Researcher: The surface our minibinder covers lies toward the C-terminal end of the target, a helix-turn-helix domain-containing protein from Actinomycetes, and combines short helical stretches with loops.

The target sequence is: MAEQQRGRRAIEVGPTGETVAANIKRLRDRRGMTTRQLSGVLERAGRAIPASGITRMEKAERVVTADELTALAAALQVNPSALLLPLKDGPAELIEITGVGQVGAERAWDWMDGEMPIAEIKPGDPTGAILQFQVDARPAGRRLQLGVSDG

The starting binder is: KEYTAEEQYQIIADALAEYQSESNIDKFMDKIRNIFKLSPEQERRLEKFAKHAFKAIAEEMEAEEAAQQ

Computed backbone of the complex, before any changes:
């Protein structure tokens, strides 16, 4: 069947969705899992996705919901960032992110880790901008905290 | 002495303003170590934060110089 027109492609899986698609396939292949095996893991975890649905996700022909993203990350034994970003980490390497555009890969990973805002830092108070982002993005124990002074 | 989050922020911001450049990262780290007992994880986070902050400071200075021309 050569039917190429699919409503899901018209529904606009964006660059992050394409990254997620590629990462699901990469990680499943690395684990030596079939789509049926991954589907079984998901079903036992309480978020069933049929093997055909996983195939469509890997082709970027189906969106991945937030609930599906966390379930897939757990089933593939990674964190959600490992699905959301490509494996690029240098400051000269660029990543395309839905809703953001092109950014440096190092900045994208720092953003995903809750350490740096993704947008350009406003002039005048770069320290405050970074700290404010961390307050909003991380619980207290995961922020920059210096503790008790030693003198 | 324990510091509030705001006091810690101000100490960090004052040190960044004093040193202004990633070339001074070791001096910055030494200043903060002289004030706080830092775990290895806290040192890693502080150094990464400072490198980002110094880069942002440098970009701000470049933009200001361009605007004056």
């Amino acid at each position: 069947m050569a039917e190429q027109q699919r409503g899901r492609r018209a529904i606009e899986v964006g660059p992050t969705g394409e990254t997620v698609a590629a990462n699901i396939k990469r990680l499943r292949d690395r684990r030596g899992m079939t789509t049926r095996q991954l589907s079984g893991v998901l079903e036992r975890a309480g978020r069933a996705i049929p093997a055909s649905g996983i195939t469509r996700m890997e082709k970027a022909e189906r969106v991945v919901t937030a609930d599906e993203l966390t379930a897939l990350a757990a089933a593939l034994q990674v964190n959600p960032s490992a699905l959301l970003l490509p494996l690029k980490d240098g400051p000269a390497e660029l990543i395309e992110i839905t809703g953001v555009g092109q950014v440096g890969a190092e900045r994208a990973w720092d953003w995903m880790d809750g350490e740096m805002p993704i947008a350009e830092i406003k002039p005048g108070d770069p320290t405050g901008a970074i700290l404010q982002f961390q307050v909003d993005a991380r619980p207290a124990g995961r922020r920059l905290q210096l503790g008790v002074s030693d003198g | 002495k324990e510091y509030t989050a705001e006091e810690q922020y101000q100490i960090i911001a004052d040190a960044l303003a004093e040193y202004q450049s990633e070339s001074n990262i070791d001096k910055f780290m030494d200043k903060i170590r002289n004030i706080f007992k830092l775990s290895p994880e806290q040192e890693r986070r502080l150094e990464k934060f400072a490198k980002h902050a110094f880069k942002a400071i440098a970009e701000e200075m470049e933009a200001e110089e361009a605007a004056q021309q």

Modeller: Every structure and outcome here is computed, so each is plausible but unconfirmed by measurement. The starting binder has no reliable placement on the target. Each variant is compared with the template, meaning the best design so far.

Researcher: Is the variant with tyrosine in place of both Asn34 and Phe49 in the binder a stronger binder?

Modeller: No, it is predicted to be weaker, so the template stays. Position 34 is in the second helix and position 49 in the third, where tyrosine adds a hydroxyl to the ring. Neither design settles into a dependable pose, so contacts cannot explain the loss or assign it to either substitution.

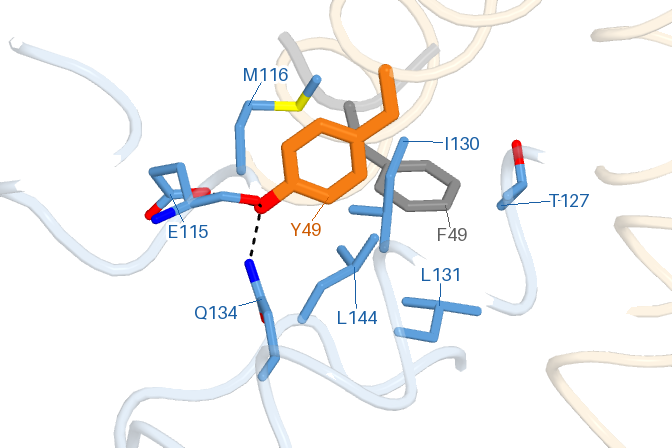
Tyrosine in place of Phe49, with the old side chain gray, the new one orange and target residues, including Thr127, Ile130, Leu131 and Leu144, blue. The close-ups each come from a single predicted structure, whose polar contacts are dashed; the text follows the consensus of the predictions, so the two can differ.

Researcher: With arginine in place of Tyr9 and leucine in place of Ile25, does the binder hold on as well as before?

Modeller: Yes, just as well in the prediction, and neither is adopted. The first helix gains a positive charge and the second trades one hydrophobic shape for another. With the placement still uncertain, the tie says little about either position.

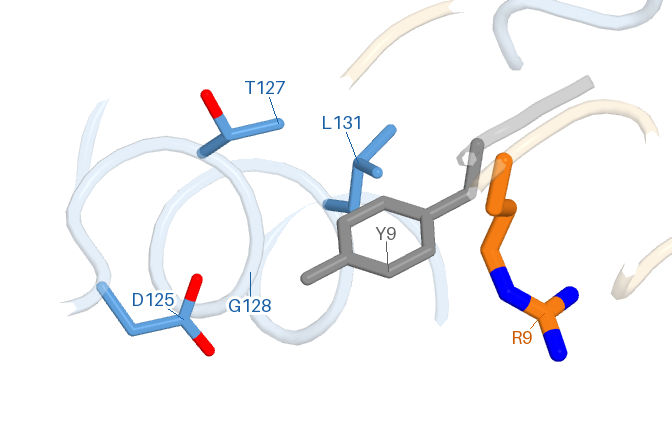
Arginine in place of Tyr9, with the target's Asp125, Thr127, Gly128 and Leu131.

Researcher: Rank methionine in place of Ile57 against the template: which binds more strongly?

Modeller: Neither; they look equivalent in the model, and Ile57 stays. A longer, more flexible side chain in the third helix still leaves the binder without a trustworthy pose.

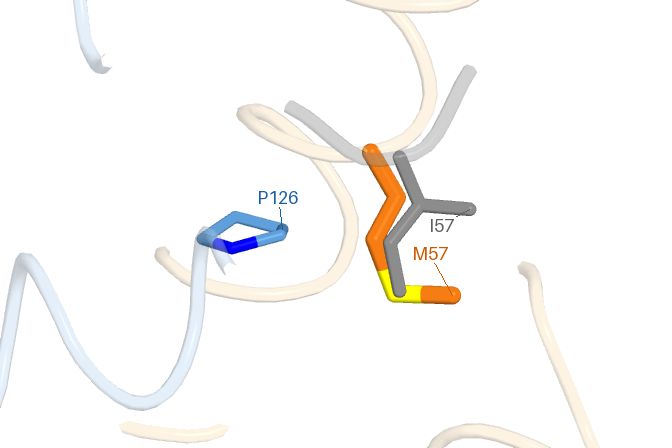
Methionine in place of Ile57, with the target's Pro126.

Researcher: Would leucine in place of Ile12 leave the binder binding any differently?

Modeller: Yes, it is expected to bind more strongly, and this becomes the template. A defined pose now appears, with Leu12 in the first helix resting against the target's Leu146. Leucine branches farther from the backbone than isoleucine and suits helices better, so it may both steady the helix and fit this hydrophobic loop residue.

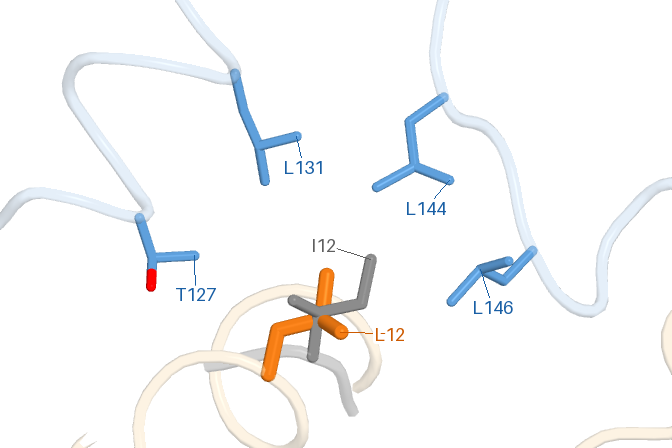
Leucine in place of Ile12, with the target's Thr127, Leu131, Leu144 and Leu146.

Researcher: How should aspartate in place of Leu46 be ranked against the template?

Modeller: Far below it in predicted binding, so Leu46 stays. From the third helix, that leucine lies against the target's Leu144, and with aspartate the pose is no longer reliable. Burying a carboxylate against a hydrophobic side chain is probably very costly.

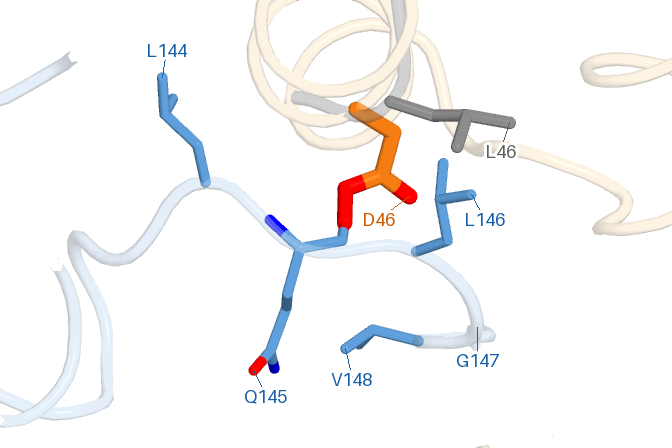
Aspartate in place of Leu46, with the target's loop from Leu144 to Val148.

Researcher: Does valine in place of Leu16 make a stronger binder?

Modeller: Yes, it is modelled as stronger and is carried forward. In the first helix, Leu16 only grazes the target's Thr127, while valine lightly brushes both Pro126 and Thr127. Elsewhere, the binder's Gln42 comes to rest on the target's Leu146. The smaller side chain may let the binder seat better, though such faint contacts hardly explain the gain.

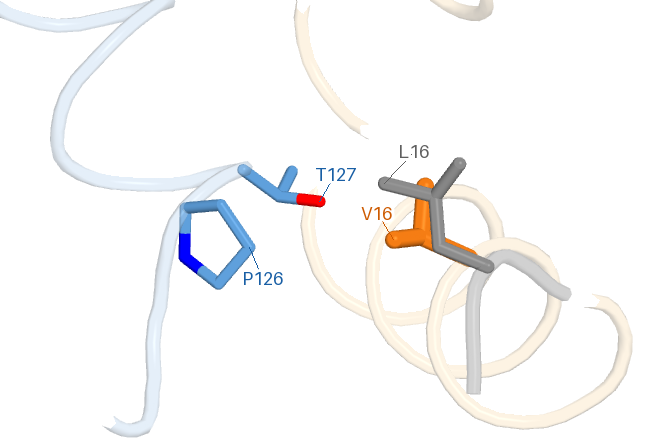
Valine in place of Leu16, with the target's Pro126 and Thr127.

Researcher: With lysine in place of Val16, does the binder keep its hold?

Modeller: No, its predicted hold is far weaker, and Val16 stays. The light contact with the target's Pro126 and Thr127 gives way to an uncertain placement altogether. Taken with the leucine result, this suggests the site prefers something compact and uncharged.

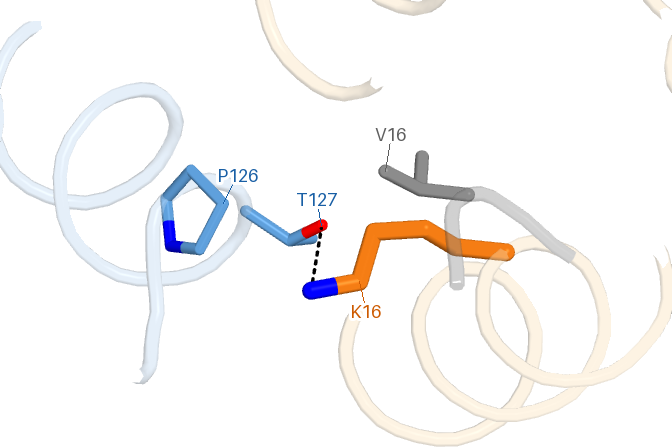
Lysine in place of Val16, with the target's Pro126 and Thr127.

Researcher: Take leucine in place of Ile35, methionine in place of Leu46 and isoleucine in place of Ala53. Which binds more strongly, variant or template?

Modeller: The template does, by prediction, and it stays. Position 35, in the second helix, loses a faint touch on the target's Ser149, while Met46 still meets Leu144. In the third helix, Ala53 only skims the target's Pro126 and Ile130, whereas isoleucine presses on both and on Thr127.

The binder's Ile11 and Leu12 gain contacts with the target's Leu146 and Leu131, respectively, but Gln42 leaves the target's Leu146 and Ala56 leaves its Ile121. Added bulk may shift the binder, although no single substitution can be blamed.

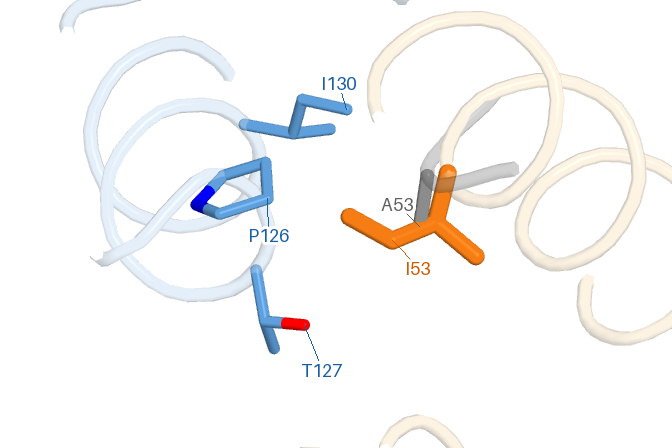
Isoleucine in place of Ala53, with the target's Pro126, Thr127 and Ile130.

Researcher: Would leucine in place of Tyr9 change the binding?

Modeller: Yes, it is predicted to weaken it, so Tyr9 stays. The tyrosine hydrogen-bonds to the target's Asp125 and lies across Asp125, Thr127, Gly128 and Leu131. Leucine keeps only Leu131, and the binder's Gln42 and Ala56 also lose their packing. Reach and a hydrogen-bond donor probably matter here. Arginine offers both, though its earlier tie came with another substitution and an uncertain pose.

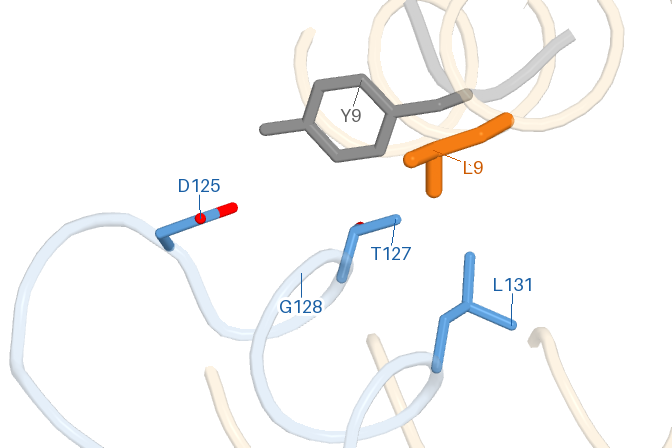
Leucine in place of Tyr9, with the target's Asp125, Thr127, Gly128 and Leu131.

Researcher: Where does valine in place of Ile57 rank?

Modeller: Level with the template in computed binding, so Ile57 remains. Isoleucine sits against the target's Pro126, which the shorter valine scarcely reaches. As methionine also made no clear difference, this position seems tolerant of hydrophobic size.

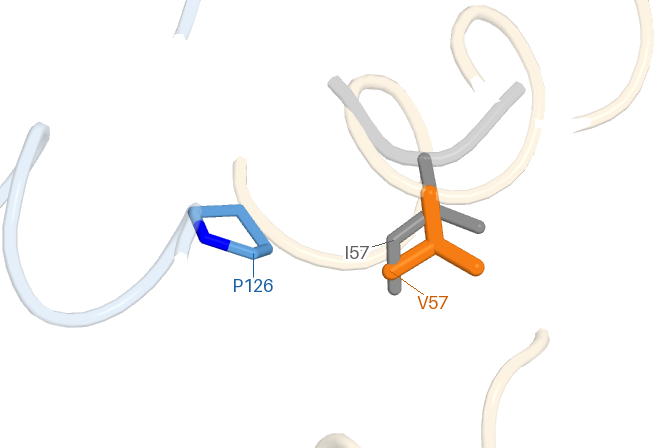
Valine in place of Ile57, with the target's Pro126.

Researcher: Is the variant with leucine in place of Phe36 a stronger binder?

Modeller: No, it is expected to be weaker, and Phe36 stays. From the loop after the binder's second helix, both side chains contact the target's Leu146. The binder's Leu12 gains the target's Leu131, but Gln42 loses Leu146. The broad aromatic ring may enclose that target leucine better.

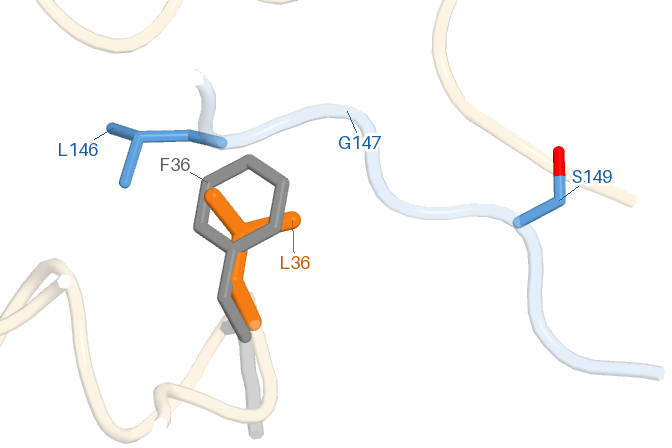
Leucine in place of Phe36, with the target's Leu146, Gly147 and Ser149.

Researcher: With leucine in place of Phe36 and alanine in place of Arg45 together, does the binder hold on as well as the template?

Modeller: No, less well in the model, so neither is kept. Leu36 again meets the target's Leu146. In the third helix, Arg45 hydrogen-bonds to the backbone of the target's Gly141 and lies along Arg142, while alanine merely brushes Leu144. Losing that bond could hurt, but Leu36 is already unfavorable alone, so the arginine's share is unclear.

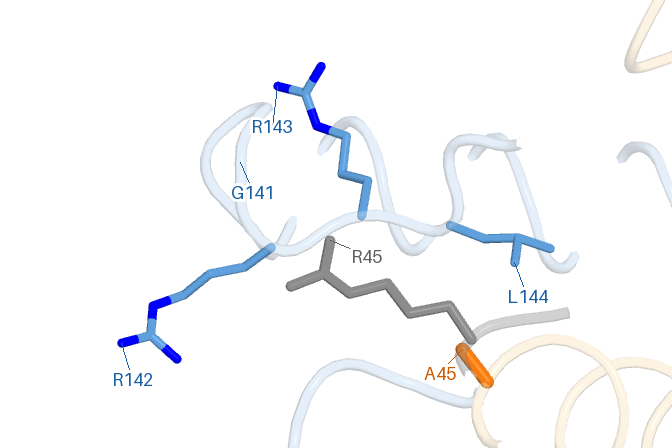
Alanine in place of Arg45, with the target's Gly141, Arg142, Arg143 and Leu144.

Researcher: Between asparagine in place of Ala56 and the template, which binds more strongly?

Modeller: The template is predicted to, and it stays. Ala56, in the third helix, contacts the target's Ile121. Asparagine instead lies on Pro126 and hydrogen-bonds to its backbone. The binder's Val16, Phe36 and Arg45 gain contacts, but Tyr9 loses its bond to the target's Asp125 and its packing on Asp125 and Thr127. The new hydrogen bond apparently comes at the expense of more useful interactions.

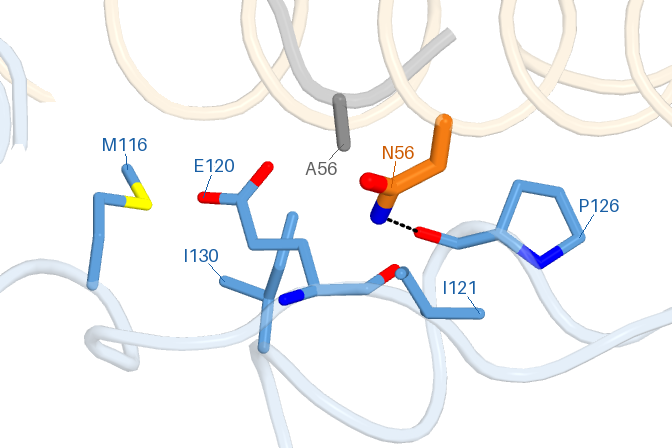
Asparagine in place of Ala56, with target residues including Ile121, Pro126 and Ile130.

Researcher: Would isoleucine in place of Leu46 and asparagine in place of Lys48 alter the binding?

Modeller: Yes, the computed binding is weaker, and neither is adopted. Ile46 keeps the target's Leu144 and adds Leu146. Lys48, also in the third helix, forms a salt bridge with the target's Glu115, whereas neutral asparagine only skims Asp110 and Glu115. The binder's Arg45 gains a backbone bond to the target's Arg142, and Gln42 loses its packing. Removing a positive charge beside acidic residues is a plausible cause, but so is a helix-disfavoring branch at position 46.

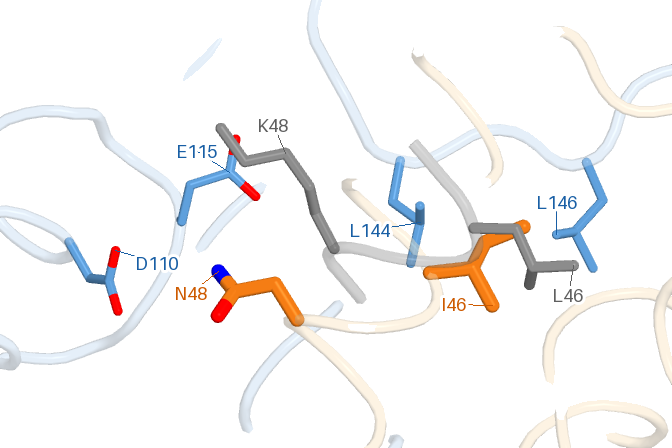
Isoleucine in place of Leu46 and asparagine in place of Lys48, with the target's Asp110, Glu115, Leu144 and Leu146.

Researcher: How should we rank leucine in place of Ala15, asparagine in place of His52 and valine in place of Ala56, all together?

Modeller: Above the template in predicted binding, so all three are carried forward. Position 15, in the first helix, makes no consistent target contact either way. In the third helix, His52 touches the target's Asp110 and Met116, and asparagine keeps only Met116. Val56 retains the target's Ile121 and adds Pro126, a hydrophobic pair that plausibly suits valine better than the asparagine tried there.

The binder's Phe36 also gains the target's Gly147, and Arg45 bonds to the backbone of its Arg143, while Lys48 loses its salt bridge to Glu115. That bridge therefore seems dispensable, but the credit cannot be divided among the substitutions.

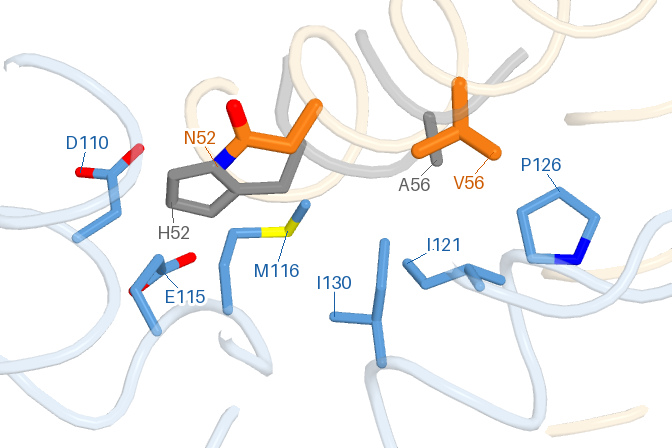
Asparagine in place of His52 and valine in place of Ala56, with target residues including Asp110, Met116, Ile121 and Pro126.

Researcher: Is the variant with proline in place of Lys37 and glutamine in place of Glu60 a stronger binder?

Modeller: Yes, it is modelled as stronger, and both are kept. Position 37 has no lasting target contact before or after, though proline may stiffen that binder loop. In the third helix, Gln60 keeps the glutamate's contact with the target's Pro123 and adds a hydrogen bond to the backbone of Ile121. An amide can donate to a backbone carbonyl, which a carboxylate cannot. Either substitution could account for the gain.

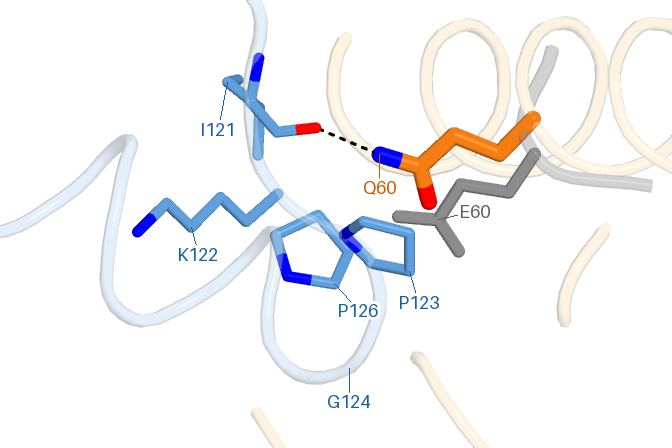
Glutamine in place of Glu60, with target residues including Ile121, Pro123 and Pro126.

Researcher: Which design is best overall?

Modeller: That last variant, which has a confidently modelled interface and is predicted to bind far better than the start. It carries Leu12, Leu15, Val16, Pro37, Asn52, Val56 and Gln60.

Its sequence is: KEYTAEEQYQILADLVAEYQSESNIDKFMDKIRNIFPLSPEQERRLEKFAKNAFKVIAEQMEAEEAAQQ

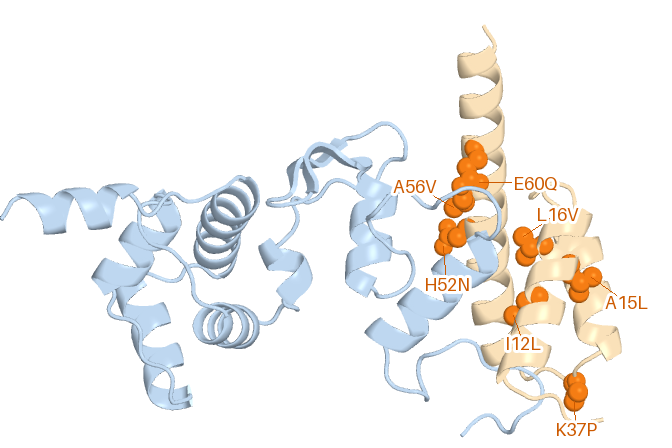
The final complex, with the target pale blue, the binder pale orange and side chains that differ from the start as orange spheres.

Researcher: What does this target want from a binder?

Modeller: The predictions favor hydrophobic cover for the target's Leu144 and Leu146, supplied by the binder's Leu12, Phe36, Leu38 and Leu46. The binder's Phe49 links Leu144 to the target's Thr127, Ile130 and Leu131. Around the target's Ile121, Pro126 and Thr127, they favor compact nonpolar residues such as the binder's Ala13, Val16 and Val56, with more latitude at position 57.

Polar side chains complete the modelled fit, though most are not tested individually. The binder's Tyr9 bonds to the target's Asp125, and its Gln8, Gln42, Arg45 and Gln60 bond to target backbone. Its Lys48 and Lys55 pair with the target's Asp110 and Glu106.

The predictions argue most strongly against aspartate at binder position 46 and lysine at 16. They also disfavor leucine at 9 or 36, asparagine at 56 and possibly extra bulk at 53. A new contact seems worthwhile only when the rest of the interface stays well seated.